# Shaping a minibinder against a TrmE N-terminal domain

The target is a GTP-binding protein TrmE N-terminal domain-containing protein from Alphaproteobacteria, and the binder has 65 residues. All structures and binding effects described here come from a prediction model, not from laboratory tests.

Target sequence: MTNDTIFAPATAAGRAGIAVIRISGPAAGQALRDLAGLASPAPRHATRCRLVDPGSGDTLDDGLALWFPAPASFTGEDVVELHVHGGRATVGVVCAALADRKEYRIAEPGEFTRRAFDNGKLDLTEVEGLADLVAAETEAQRKQAPKKRCGCSKERPH

Starting design: RPIRRFLISYSNGRAEEVSADEDNAEFLAENYRVEAAYGVDGEIRVTAVRELPDGEIVPESELIR

A model of the two together, with the target as the first chain:
Amino acid sequence: MTNDTIFAPATAAGRAGIAVIRISGPAAGQALRDLAGLASPAPRHATRCRLVDPGSGDTLDDGLALWFPAPASFTGEDVVELHVHGGRATVGVVCAALADRKEYRIAEPGEFTRRAFDNGKLDLTEVEGLADLVAAETEAQRKQAPKKRCGCSKERPH
Amino acid sequence: RPIRRFLISYSNGRAEEVSADEDNAEFLAENYRVEAAYGVDGEIRVTAVRELPDGEIVPESELIR
């Protein structure tokens, strides 16, 4: 069964000045040609590219592209990674360029993991453990980032 | 141009070998370090990146197939 092609940034929005945008599915390789201007990059070798919005012709960034042909990818589908310099604004324009095309859809939460599971890249035990680990890390991260409305967490008399 | 090789570790315990020309290698590695630090919760994500010395062979059992 053939899935549609999904994409998402690999980092939480606004957390870093550089980012990876991951694309998985049958049209992932088309993004190499259409956005990155690369015809046949070597698998798993980062190739410098000028990222262009195919609809407007605007240059979006000067970054790297990587090609991971099925089935040897972390979802088991064709995967492309676009490595970009910009922060939130550049990620936004690259994602918008993908979303404007009918071949691509922004991934739902957990969708890359579900595709990996469906294609035999995890078993059920690995999925359950991964979900538990991620939940624990998220809870710890919330507790580690005290609210700084008044700086009270450090200076409170208790 | 010299090629630099990296092992990318994912949260599912599997890994992938990637490479880049010397001029691109630090940017590639830094992007993966950023993903390891700030990856999206609820997904398989990169958890580590390590440069591989010339000639080091990663066992196939560790790699995504």

The binder's second strand pairs with the target's backbone at Arg44 and Ala46. Its helix lays Phe27, Leu28, Asn31 and Tyr32 across a sheet that includes the target's Ile18, Leu64, Leu66 and His83. Binder residues Tyr10, Ile44 and Ile64 gather around the target's Phe74.

Each candidate mutates the working design, the best so far, and is compared with it.

## The second strand and the helix

With Ser19Glu in place, predicted binding is about the same as for the starting design. Glutamate keeps serine's hydrogen bonds to the target's Arg44, His45 and Ala46, and adds packing on His45. The strand pairing uses backbone atoms, which probably explains the tolerance. Ser19 stays.

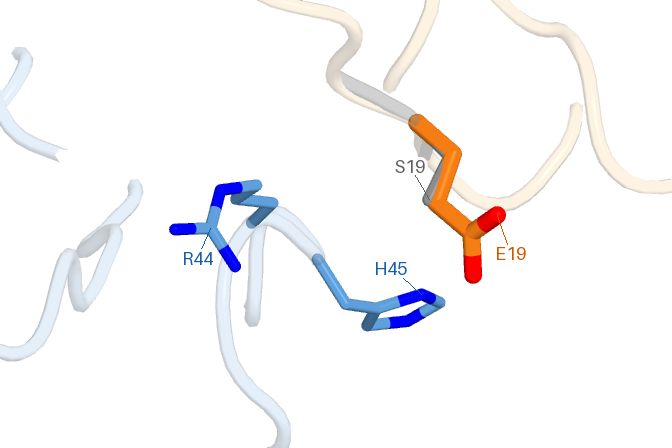
Ser19Glu beside target Arg44 and His45, with the old side chain gray, the new one orange and target residues blue. These views use one predicted model apiece and draw its polar contacts as dashes; only those that persist from model to model count as bonds in the text.

The binder is changed by Asp21Tyr, with no net effect on computed binding. Aspartate only grazes the target's His45, whereas the tyrosine ring rests against it. The added contact brings no evident benefit, and Asp21 remains.

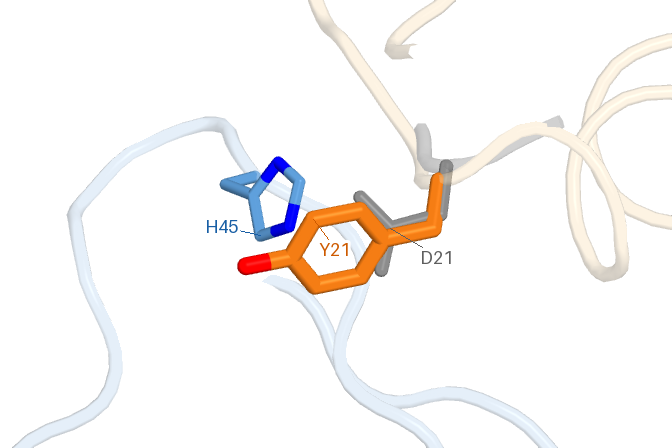
Asp21Tyr next to target His45.

Per the model, Val34Met probably does not alter affinity. Valine touches the target's Ala16 and Ile18, while the longer, flexible methionine retains only Ala16. This helix position seems to allow some variation in hydrophobic shape. Val34 is kept.

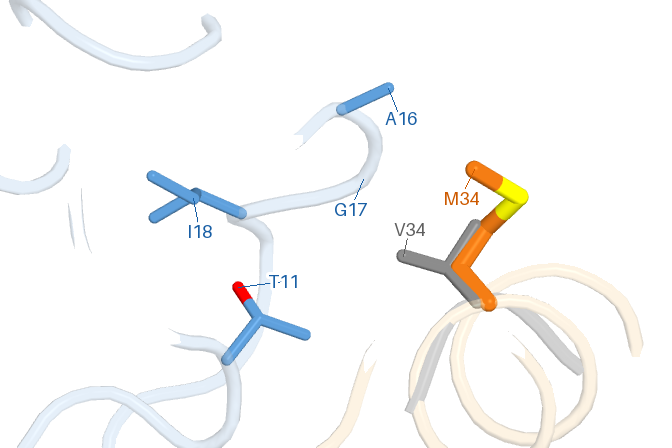
Val34Met with target Thr11, Ala16, Gly17 and Ile18.

With Glu16Leu in place, predicted binding is far weaker. Glutamate packs against the target's Arg44 and Phe68 and forms a salt bridge with the arginine. Leucine makes no lasting contact, the binder shifts, and its Tyr10 leaves the target's Phe74. An acidic side chain plausibly suits this spot better than a greasy one, so Glu16 stays.

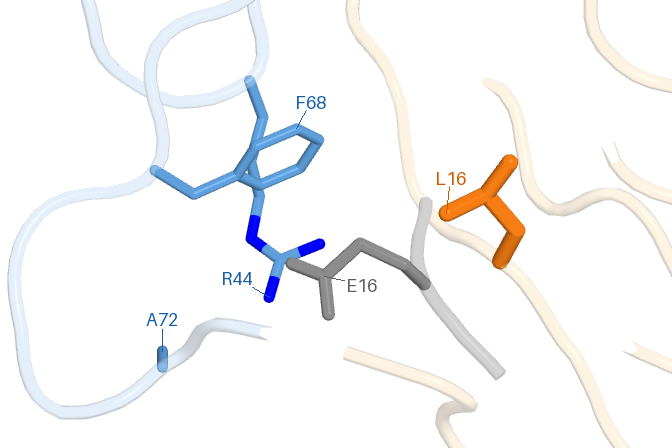
Glu16Leu with target Arg44, Phe68 and Ala72.

The next mutation is Asn24Val, and what follows in the model is a large loss of binding. Valine keeps asparagine's contact with the target's Leu64 and adds Ala46, but the binder moves and its Tyr10 and Asn12 lose their packing. Valine branches close to the backbone and often fits helices poorly, which may explain the disturbance. Asn24 is retained.

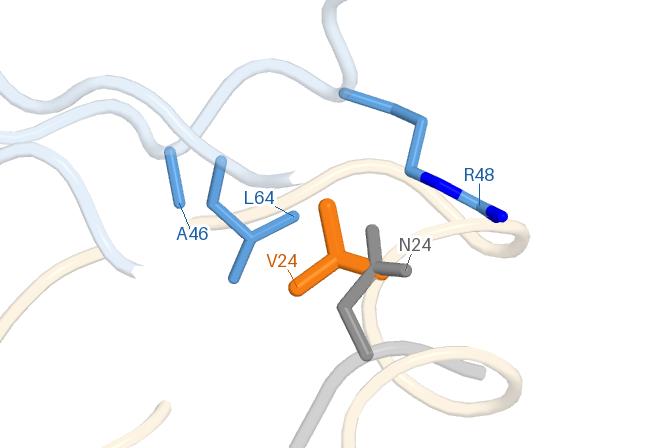
Asn24Val among target Ala46, Arg48 and Leu64.

## Around the target's Phe74 and His45

Per the model, Ile44Ala probably leaves affinity unchanged. Isoleucine packs against the target's Phe74 and Thr113, with a backbone hydrogen bond to the latter. Alanine touches Phe74 and Phe112 instead, and the binder's Gly42 gains a backbone bond to target Gly110. The loop may compensate by resettling. Ile44 remains.

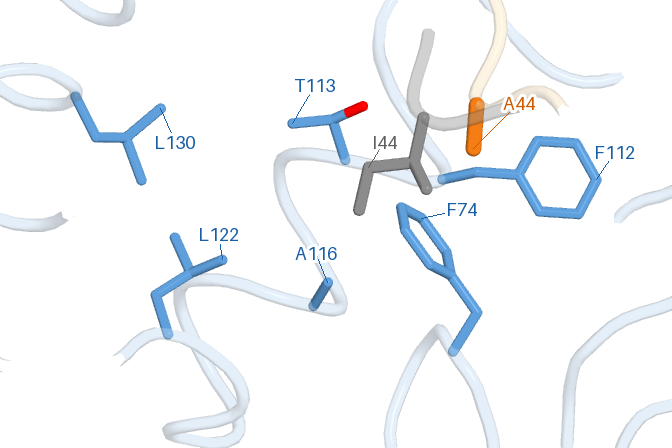
Ile44Ala with target Phe74, Phe112, Thr113, Ala116, Leu122 and Leu130.

With Ser19Asp in place, computed binding is much as before. Like glutamate, aspartate preserves the pairing with the target's Arg44 and Ala46 and the hydrogen bond to His45, while adding packing on that histidine. Neither acid displaces serine from the working design.

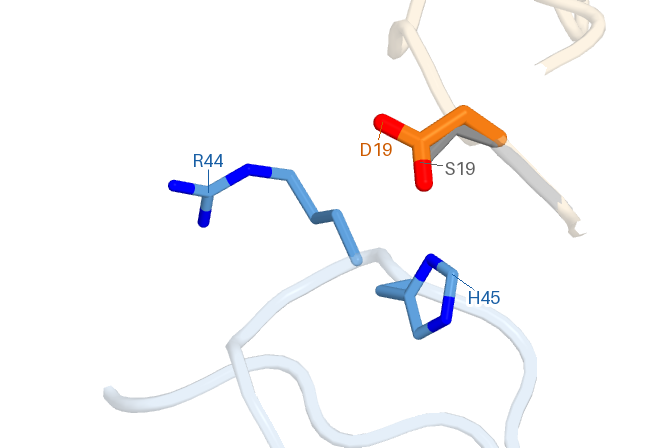
Ser19Asp beside target Arg44 and His45.

The binder is changed by Tyr10Trp, and predicted binding is enhanced. Tyrosine packs on the target's Phe74, while the larger tryptophan reaches both Phe74 and Arg22. A broad aromatic face suits phenyl rings and arginine side chains alike, which probably accounts for the gain.

The binder's Glu16 loses its salt bridge to target Arg44 here, so that bridge alone is unlikely to explain the Glu16Leu result. Trp10 joins the working design.

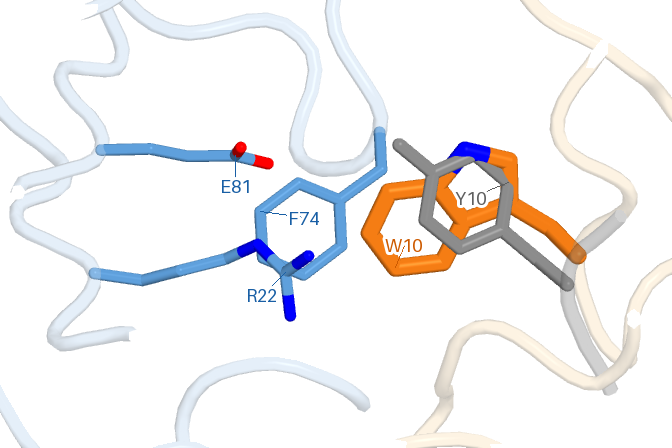
Tyr10Trp with target Arg22, Phe74 and Glu81.

## The loop after the helix, the strand edge and the helix face

Per the model, Gly42Leu probably lowers affinity a great deal. Neither residue holds a steady contact with the target, yet the binder shifts and its Trp10 leaves target Arg22 and Phe74. Direct contacts at position 42 do not explain this, though the loop may need glycine's flexibility in this design. Gly42 stays.

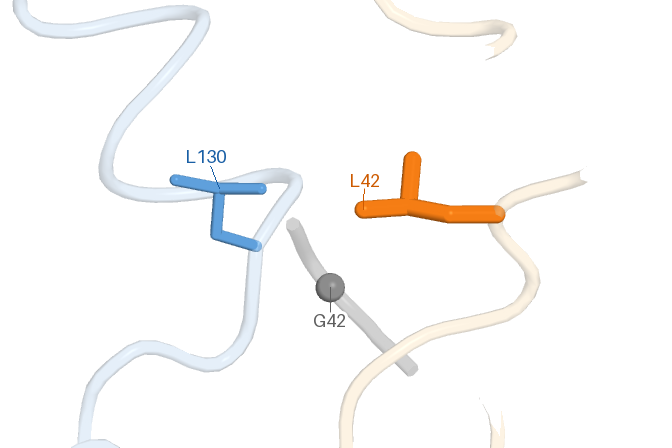
Gly42Leu near target Leu130, with the previous binder superimposed on the candidate's pose.

With Glu17Gln in place, predicted binding is essentially level with the working design. Both side chains only brush the target's Arg44, so the negative charge seems to contribute little. Glu17 is kept.

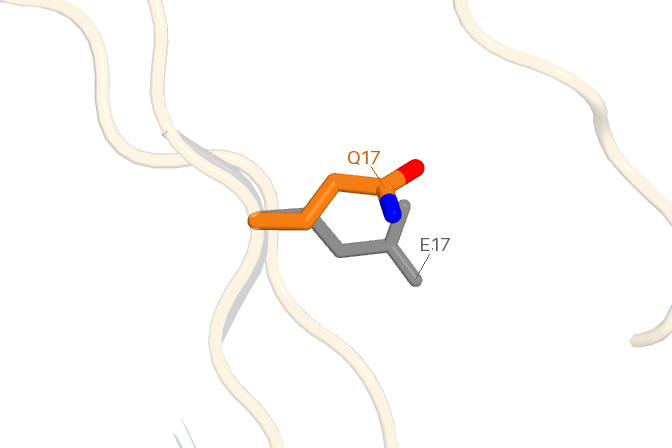
Glu17Gln, with no target residue close enough to draw.

The next mutation is Asn31Ala, and what follows is stronger computed binding. Asparagine packs against the target's Ile18, Val20 and His83 and hydrogen-bonds to the backbone of Ala19. Alanine touches only His83. Elsewhere, the binder's Val34 gains contact with target Thr11, and its Asp21 bonds to target His45.

Fewer contacts at one position can thus accompany a better prediction. Alanine favors helices and avoids burying a polar amide against hydrophobic residues, and either effect could contribute. Ala31 is carried forward alongside Trp10.

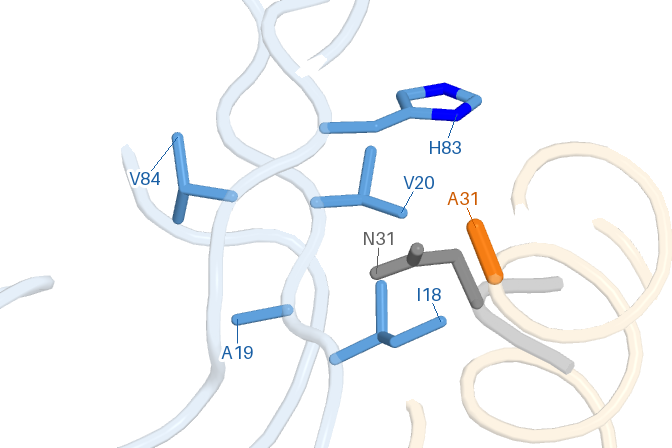
Asn31Ala facing target Ile18, Ala19, Val20, His83 and Val84.

Per the model, Gly42Leu, now made with Ala31 present, probably does not alter affinity. Glycine skims the target's Thr113 and Leu133, and leucine skims Leu130. The binder's Glu43 loses backbone-directed bonds to target Gly110 and Thr113, but its Val40 gains contacts with target Ala10, Thr11 and Ala12, perhaps offsetting that loss.

The same mutation was very costly earlier, so its predicted effect appears to depend on the rest of the binder. Gly42 remains.

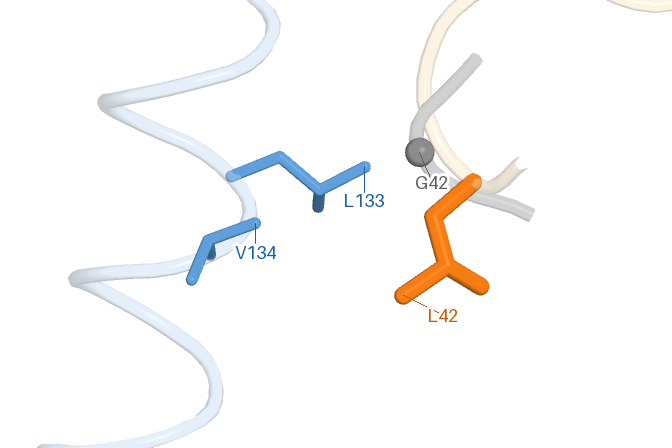
Gly42Leu near target Leu133 and Val134.

## The turn between the first two strands

With Asn12Ser in place, predicted binding holds about steady. Asparagine hydrogen-bonds to the backbone of the target's Lys121, whereas the shorter serine makes only glancing contact with Lys121, Leu122 and Glu126. That bond seems dispensable, though Asn12 stays.

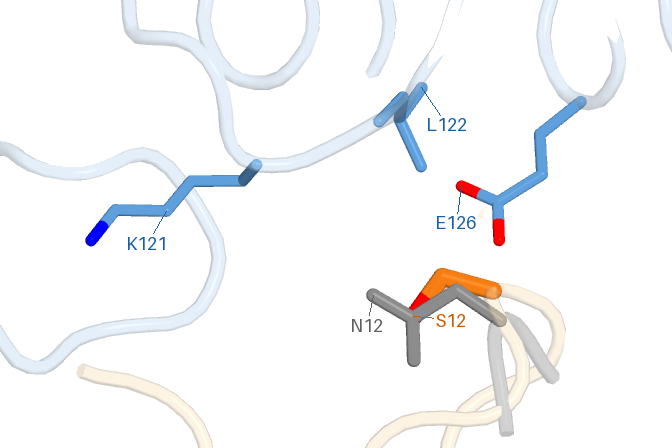
Asn12Ser with target Lys121, Leu122 and Glu126.

The binder is changed by Arg14Val, with no net effect on modelled binding. Neither residue engages the target steadily, which probably explains why losing a positive charge matters so little. Arg14 is retained.

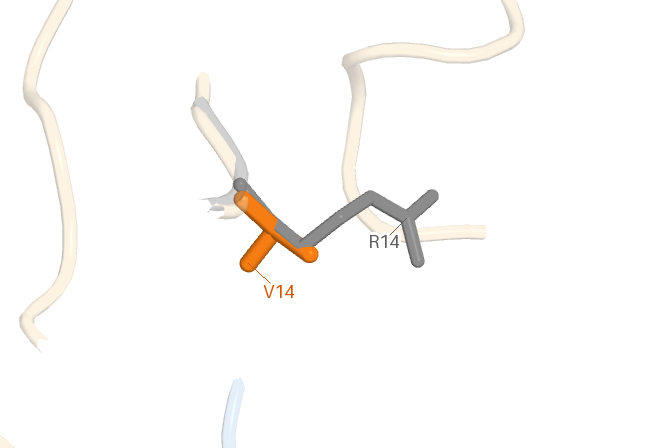
Arg14Val, with no target residue within drawing range.

## Across the target's sheet

Per the model, Glu35Tyr probably lowers affinity. Glutamate packs on the target's Thr11 and forms a salt bridge with Arg22. Tyrosine touches Ala10, Thr11 and Val20, but replaces the bridge with a hydrogen bond, and the binder's Trp10 loses its contact with that arginine. The extra packing apparently cannot make up for these losses, and Glu35 stays.

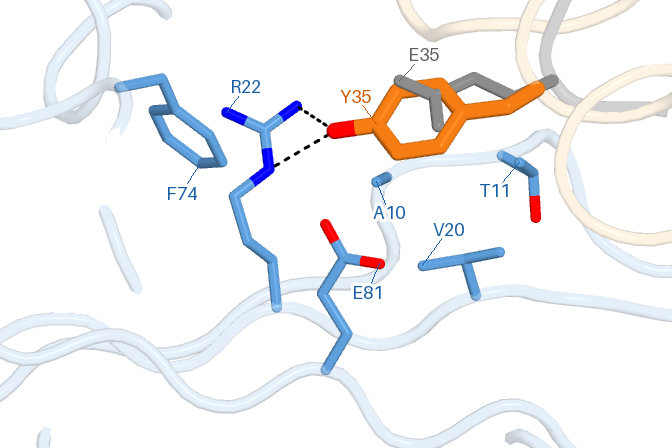
Glu35Tyr with target Ala10, Thr11, Val20, Arg22, Phe74 and Glu81.

With Ala20Ile in place, computed binding is about the same as for the working design. Alanine lightly touches the target's His45 and Ala46, while isoleucine packs against Ala46 and Leu64. The binder's Val34 and Glu35 meanwhile lose contact with target Thr11, so gains and losses may cancel. Ala20 remains.

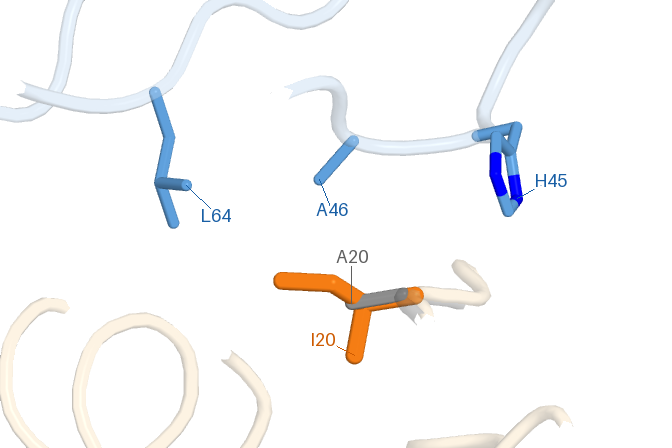
Ala20Ile with target His45, Ala46 and Leu64.

## What this target wants from a binder

The best design overall carries Tyr10Trp and Asn31Ala. It is predicted to bind better than the starting design, and the model is confident in its interface.

Final design: RPIRRFLISWSNGRAEEVSADEDNAEFLAEAYRVEAAYGVDGEIRVTAVRELPDGEIVPESELIR

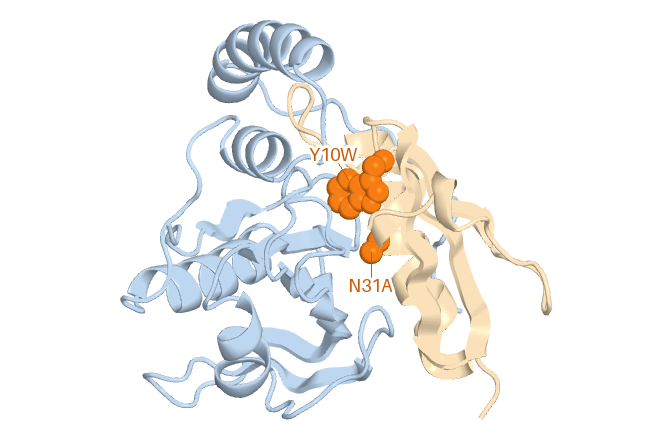
The final complex, with the target pale blue, the binder pale orange and the side chains that differ from the start as orange spheres.

The predictions favor a broad aromatic side chain at binder position 10, spanning the target's Phe74 and Arg22, together with glutamate at 35 to pair with that arginine. At 31, facing the target's His83, they prefer a small alanine to asparagine. They also favor keeping Glu16 and Asn24 over the branched hydrophobic replacements tried.

The surrounding interface rests on the backbone of binder Ser19 pairing with the target, and on binder Phe27, Leu28 and Tyr32 covering its sheet. Binder Tyr38 meets the target loop around Ala12, while binder Glu43 bonds to target Gly110 and Thr113. Of these positions only 19 is varied, so the others' importance is inferred from structure alone.

The substitutions tried at binder positions 12, 14, 17, 19, 20, 21, 34 and 44 make little predicted difference, and leucine at 42 is tolerated only with Ala31 present. Above all, the predictions argue against adding hydrophobic contact at the expense of the binder's pose or its hold on the target's Arg22 and Phe74.